Interviewer: The target is an XRE family transcriptional regulator from Lachnospiraceae, possibly a single domain of it: MAMPSHLWVNGLWERINDEIWKQNKTKAGIAERCGFERKLLNGDCNISLTNLAKLCKELNVSADYLLFGK

The starting nanobody, numbered sequentially along its chain, is: QVQLVESGGGSVQAGGSLRLSCAASGSLSSIARIGWFRQAPGKEREGVAALNLVAGYSYYANSVKGRFTVSLDNAKNTVYLQMNSLKPEDTALYYCAAQLKRPEYDDNGDPVNYWGQGTQVTVSA

Here is the predicted structure of the unmutated complex.
């Protein structure tokens, strides 16, 4: 299900995907280590706060960076 | 499809410099991310420096900040890695890699990346 544009966190999935690429990781590996479904990383659904926190720890980046590019 | 060809590797003394080139087939306009990874013997491949062509920024691993510079020549469809103040720990096989703006995806849902064959950089103490 595609979300309307006003519900997107602008750039969130671009920054997540950018970090995955920079770190030479795979979505399958990340999903296994974080304990969530691989489909979460398709970037077409909202992410829970818990799963955002897991991604920040996995990718060693801050929530400010993922949410706001800061 | 993108083909990437690295060049410019070689042997150099510590403190020296090298410039690597990565020539891409076709236009860079279809590429979202392009940059350099390296793999030393017995280690995992790691990101070194890259350009995000959609967001317009460059990335550097902490171990190379201030010493390496990634740059782009659009006319030649070529990305460069200028490596200064080289250290023995920079010794590795250096790869160019790219991801398209509209990637194909593999069976695991990961975007397909394109890799060069690699160019060896050896830094003597």
């Amino acid at each position: 299900m595609a979300m309307p544009s006003h519900l997107w966190v602008n750039g969130l999935w671009e920054r997540i995907n950018d970090e995955i690429w920079k770190q030479n990781k795979t979505k399958a590996g990340i999903a296994e280590r974080c304990g969530f479904e691989r489909k979460l990383l398709n970037g077409d659904c909202n992410i829970s706060l818990t799963n955002l926190a897991k991604l920040c720890k996995e990718l060693n980046v801050s929530a400010d960076y993922l949410l706001f590019g800061k | 499809q993108v083909q990437l060809v690295e060049s410019g590797g070689g042997s150099v003394q510590a403190g020296g410099s090298l410039r690597l080139s990565c020539a891409a087939s076709g236009s860079l306009s279809s590429i979202a991310r392009i940059g350099w990874f390296r793999q030393a013997p017995g280690k995992e491949r790691e990101g070194v420096a890259a350009l995000n062509l959609v967001a317009g920024y460059s990335y550097y691993a902490n171990s190379v900040k201030g010493r390496f510079t990634v740059s782009l020549d659009n006319a030649k469809n070529t990305v460069y890695l200028q490596m200064n103040s080289l250290k023995p720990e920079d010794t590795a096989l250096y790869y160019c890699a790219a991801q398209l703006k509209r990637p194909e995806y593999d069976d695991n849902g990961d975007p397909v990346n394109y890799w060069g064959q690699g160019t060896q950089v050896t830094v003597s103490a």

Designer: Every structure and binding outcome here is a computer prediction, not a measurement.

Interviewer: Is predicted binding diminished by I34L in the binder's CDR1?

Designer: Yes, diminished. I34 only grazes the target's W21, and with leucine the model finds no reliable pose. So faint a contact hardly explains the loss; the side chain may matter for the nanobody's own shape.

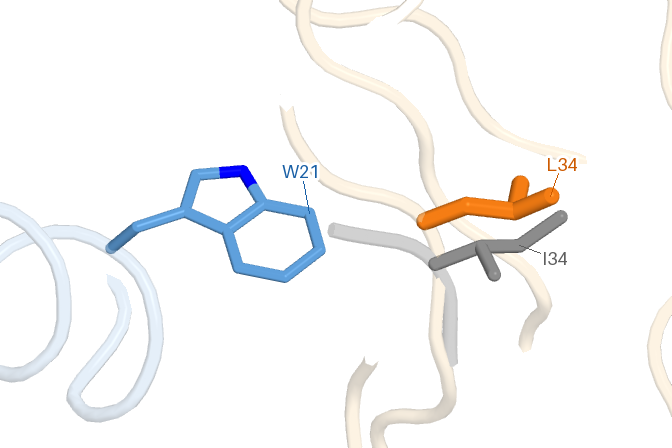
I34L beside target W21, with the old side chain gray, the new one orange and the target blue. Throughout, dashed lines are the polar contacts of just the one model drawn; the discussion ignores those that don't recur across predictions.

Interviewer: What's the predicted effect of N52H/A55K/N108E?

Designer: Negative. In the reference, still the starting design, N52 in CDR2 hydrogen-bonds to target D18, N108 in CDR3 does so to target R38, and A55 has no steady partner. The candidate's placement is uncertain, and no single replacement can be blamed.

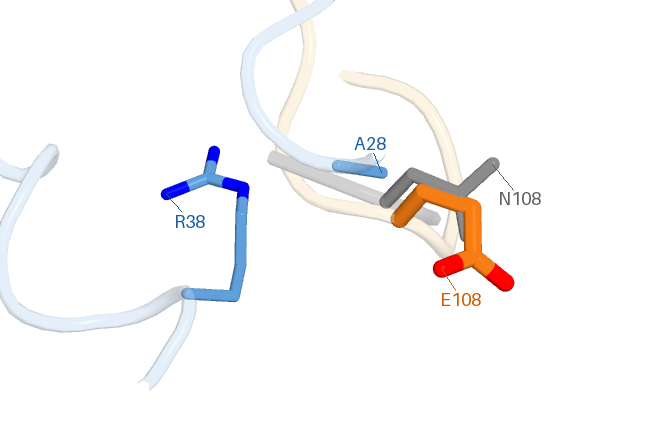
N108E with target A28 and R38.

Interviewer: Is A97N/N113E, in CDR3, a predicted improvement over the reference?

Designer: No, it's a big step backward. Both original residues just brush target W21, and no convincing complex emerges. Larger polar or charged groups may sit badly at the edge of that ring.

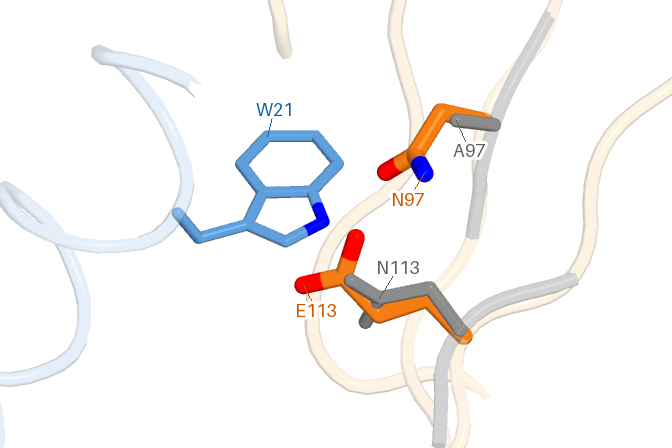
A97N/N113E laid onto the reference pose, near target W21.

Interviewer: Say whether R33N/A98L raises predicted binding.

Designer: It doesn't; it lowers it sharply, leaving no dependable pose. R33 in CDR1 forms a salt bridge with target D18, hydrogen-bonds to the backbone of E14 and lies against D18 and W21. Asparagine lacks its charge and reach, though A98L, at the fringe of W21, could also contribute.

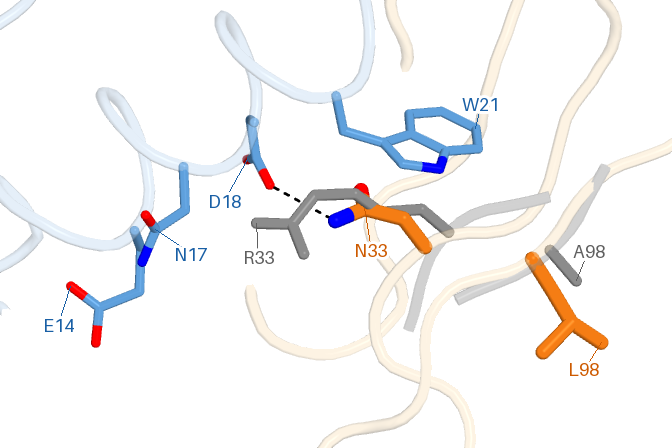
R33N/A98L with target E14, N17, D18 and W21.

Interviewer: Does I34D/N108L/N113L hurt or help in the predictions?

Designer: It hurts badly, and the binder has no clear placement. Leucine can't supply N108's side-chain hydrogen bond to target R38, while I34D puts a charge at a hydrophobic position near target W21. N113L changes that ring's surroundings too, so the causes are entangled.

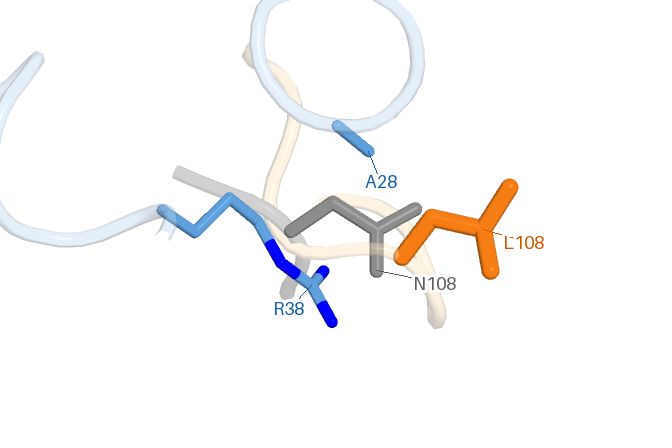
N108L with target A28 and R38.

Interviewer: Is modelled binding weaker with G35A/V54F/Y57I?

Designer: Yes, much weaker, with no trustworthy pose. Y57 in CDR2 hydrogen-bonds to target D18 and K22 and rests against K22; isoleucine has no hydroxyl for such bonds. The other replacements add bulk where G35 skims target W21 and V54 skims E14, so crowding is also possible.

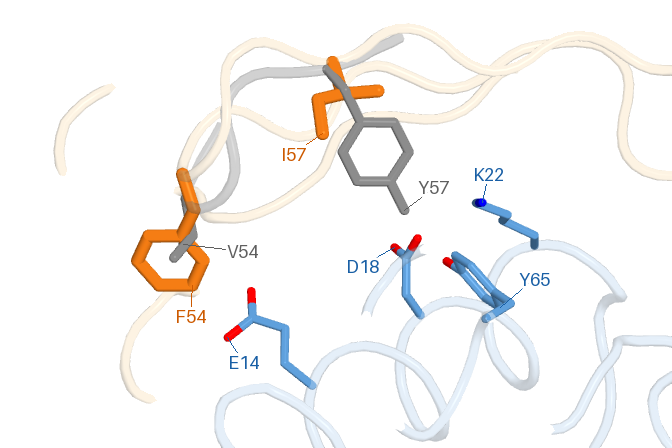
Y57I and V54F laid onto the reference pose, with target E14, D18, K22 and Y65.

Interviewer: What's the computed effect of N108E alone?

Designer: Neutral, so the reference stays. N108's hydrogen bond to target R38 gives way to one from the backbone of E108, and no salt bridge appears. That suggests the loss with N52H/A55K/N108E involves its CDR2 replacements.

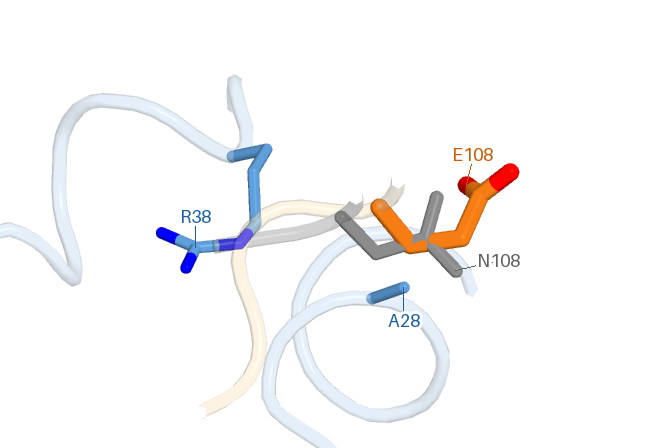
N108E with target A28 and R38.

Interviewer: Is A55D expected to improve on the reference?

Designer: No, it's a step backward. A55 in CDR2 has no lasting contact with the target, yet aspartate leaves the pose unresolved. The contacts offer no explanation.

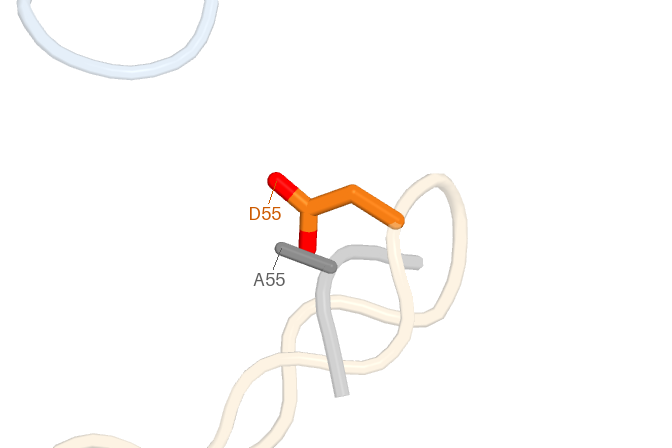
A55D, with no target residue close enough to draw.

Interviewer: Does N52S raise predicted binding?

Designer: It doesn't; it lowers it, and the model can't settle on a complex. Serine is shorter than asparagine and may fail to reach target D18, the hydrogen-bond partner of N52 in this pose.

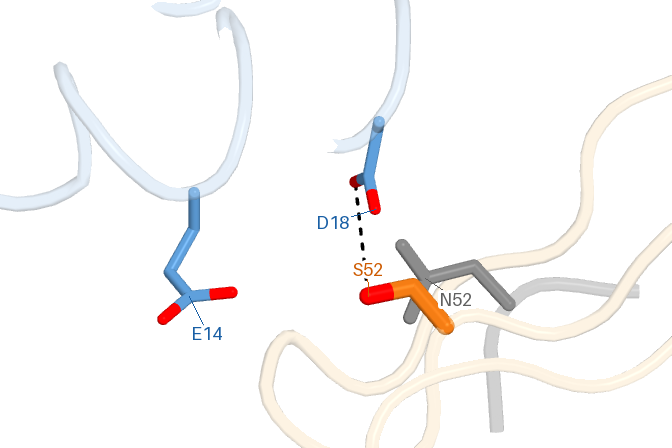
N52S with target E14 and D18.

Interviewer: Say whether R33V is predicted to hurt or help.

Designer: It hurts greatly, and no reliable pose remains. Valine can provide neither the salt bridge to target D18 nor the hydrogen bond to E14's backbone, and offers less surface to W21. This isolates position 33 and, consistent with R33N/A98L, suggests it needs a long, positive side chain.

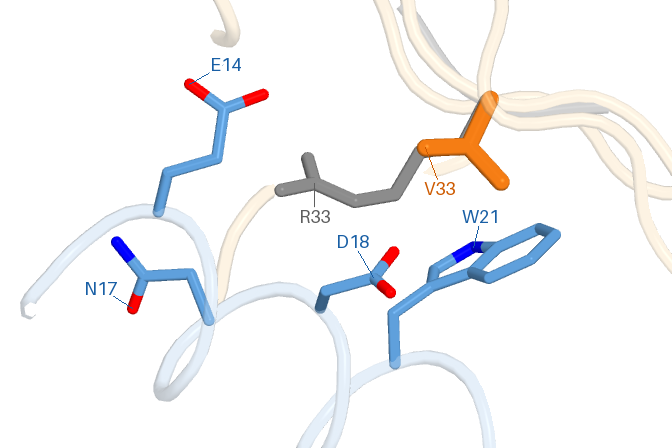
R33V laid onto the reference pose, with target E14, N17, D18 and W21.

Interviewer: Is computed binding diminished with Y59Q?

Designer: Yes, diminished. Y59 in CDR2 leans on target K22, while the glutamine candidate can't be placed with confidence. A flexible, polar chain may be a poorer surface for the lysine's hydrocarbon stem.

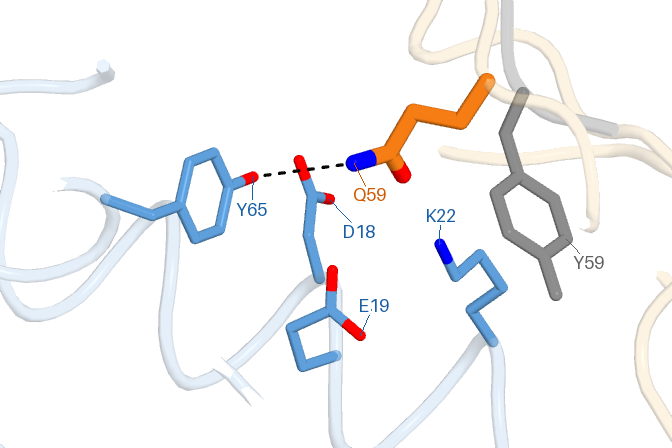
Y59Q with target D18, E19, K22 and Y65.

Interviewer: What's the modelled effect of I34Y?

Designer: Negative, again with an uncertain pose. I34 has only marginal contact with target W21, but neither leucine nor the larger tyrosine stands in for it. Its particular shape may support the binding surface indirectly.

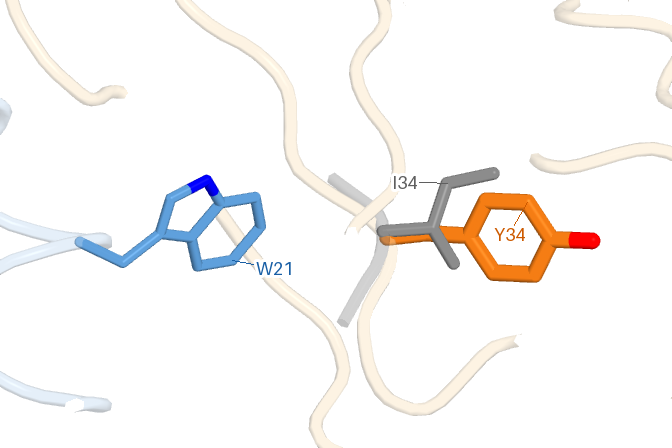
I34Y beside target W21.

Interviewer: Is A50S/D110L a predicted improvement?

Designer: No, a large step backward, without a credible complex. A50 in CDR2 sits against target W21, where serine adds polarity. D110 in CDR3 nestles against target T26 and K27 and hydrogen-bonds to K27's backbone, which a leucine side chain can't do. Either change could be responsible.

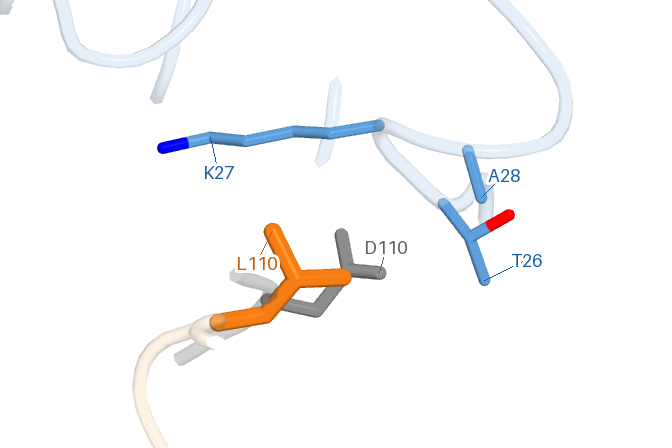
D110L laid onto the reference pose, with target T26, K27 and A28.

Interviewer: Say whether G109E, in CDR3, raises predicted binding.

Designer: It does, and this candidate becomes the reference. G109 scarcely meets target K27, whereas E109 forms a salt bridge with target R38 and a hydrogen bond to A28's backbone. Its reach and negative charge plausibly anchor the loop.

The pose also shifts. The binder's R33 now touches target N17, Y57 rests on D18, and framework G47 pairs backbone to backbone with K22. Meanwhile, the binder's N52 loses its bond to D18, and D110 loses its T26 contact and its bond to K27.

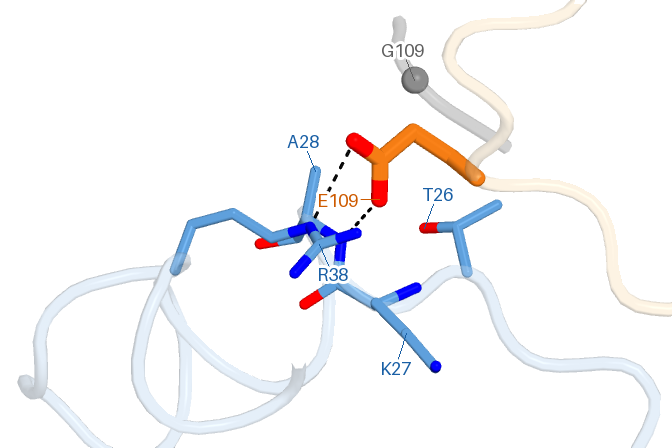
G109E with target T26, K27, A28 and R38, the old binder laid onto the new pose.

Interviewer: Does adding N52D/Y59L hurt or help predicted binding?

Designer: It helps, so both carry forward. In the shifted pose, N52 is only glancing off target D18, and D52 has no steady contact. L59 covers target D18, W21 and K22 as Y59 does, so an aromatic ring seems optional there. Elsewhere, the binder's R33 loses its packing on N17, and Q99 and V112 lose theirs on W21. The contacts don't account for the gain, and neither replacement can take sole credit.

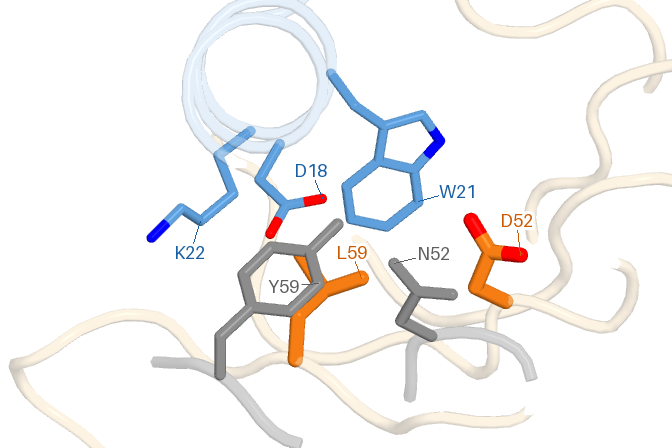
Y59L and N52D with target D18, W21 and K22.

Interviewer: Is predicted binding diminished by D107E, in CDR3?

Designer: No, it's about the same, and the replacement isn't kept. D107 has no steady partner, while E107's backbone hydrogen-bonds to target R38. The binder's N108 gains a backbone pairing with target A28, E109 settles against K27 and P111 against T26. Extra contacts don't necessarily mean stronger predicted binding.

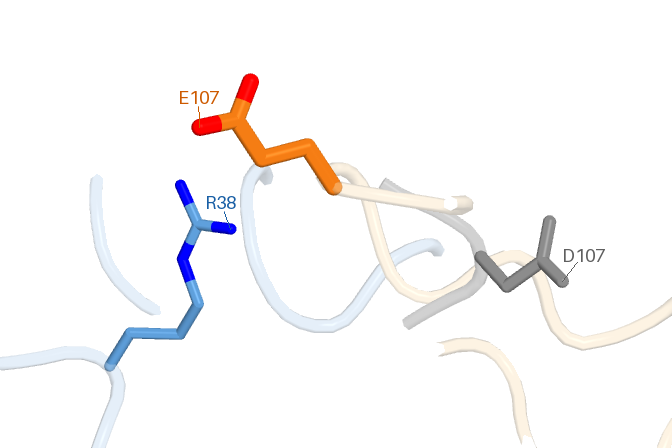
D107E with target R38, the old binder laid onto the new pose.

Interviewer: What's the predicted effect of L59H/Q99R/D107Y?

Designer: Positive, making this the reference. H59 keeps leucine's packing on target D18, W21 and K22, and R99, like Q99, only skirts W21. Y107 gains a backbone hydrogen bond to target R38. The binder's Y57 also picks up target E14, A97 packs against W21, and N108 pairs with A28's backbone. D107E gives the same new backbone bonds without a predicted gain, so they probably aren't the whole reason, and these replacements can't be separated.

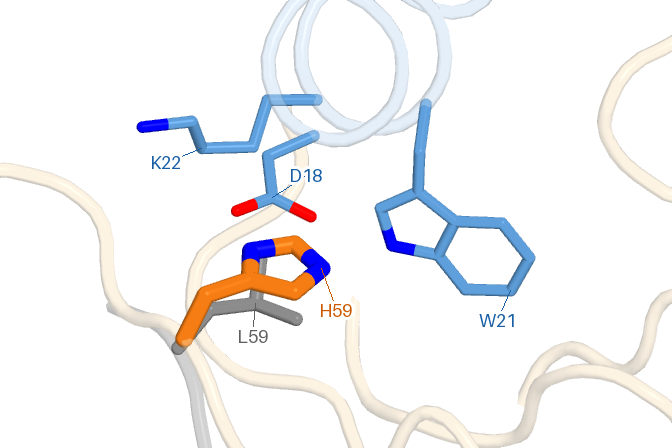
L59H with target D18, W21 and K22.

Interviewer: Which design comes out best overall?

Designer: That last candidate, N52D/Y59H/Q99R/D107Y/G109E relative to the start. It has a confidently modelled interface and is predicted to bind far better than the starting nanobody.

Its sequence is: QVQLVESGGGSVQAGGSLRLSCAASGSLSSIARIGWFRQAPGKEREGVAALDLVAGYSHYANSVKGRFTVSLDNAKNTVYLQMNSLKPEDTALYYCAARLKRPEYDYNEDPVNYWGQGTQVTVSA

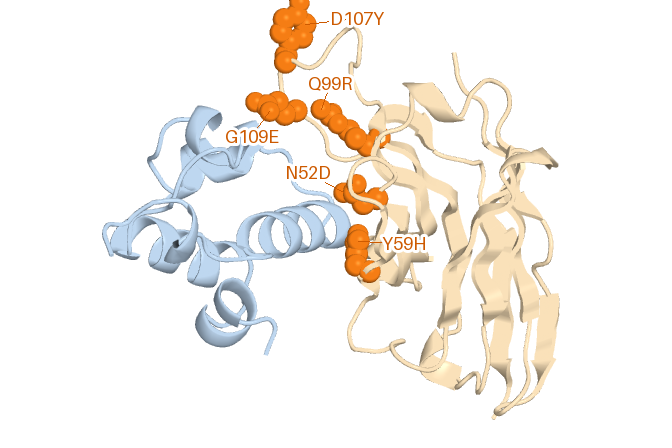
The final complex, with the target pale blue, the binder pale orange and side chains that differ from the start as orange spheres.

Interviewer: What does this target want from a binder?

Designer: The predictions favor a largely nonpolar cradle for the target's helical W21, supplied by the binder's F37, A50, A97, P111 and V112. On either side they favor complementary charges: a long, positive R33 for target D18 and a long, negative E109 for target R38. Those are the clearest lessons from single replacements.

The binder's Y57 offers a ring and a hydroxyl to target D18. Position 59 appears to need a good packing surface against D18, W21 and K22, which tyrosine, leucine and histidine all provide. Backbone bonds complete the interface, from binder G47 and Y60 to target K22, and from binder residues 107 to 109 to target K27, A28 and R38.

The predictions argue against shortening R33 or replacing I34. In the starting pose they also disfavor serine at 52, aspartate at 55 and glutamine at 59. Adding polar groups at 50 or 97, beside target W21, looks risky too, though that evidence comes only from combined replacements.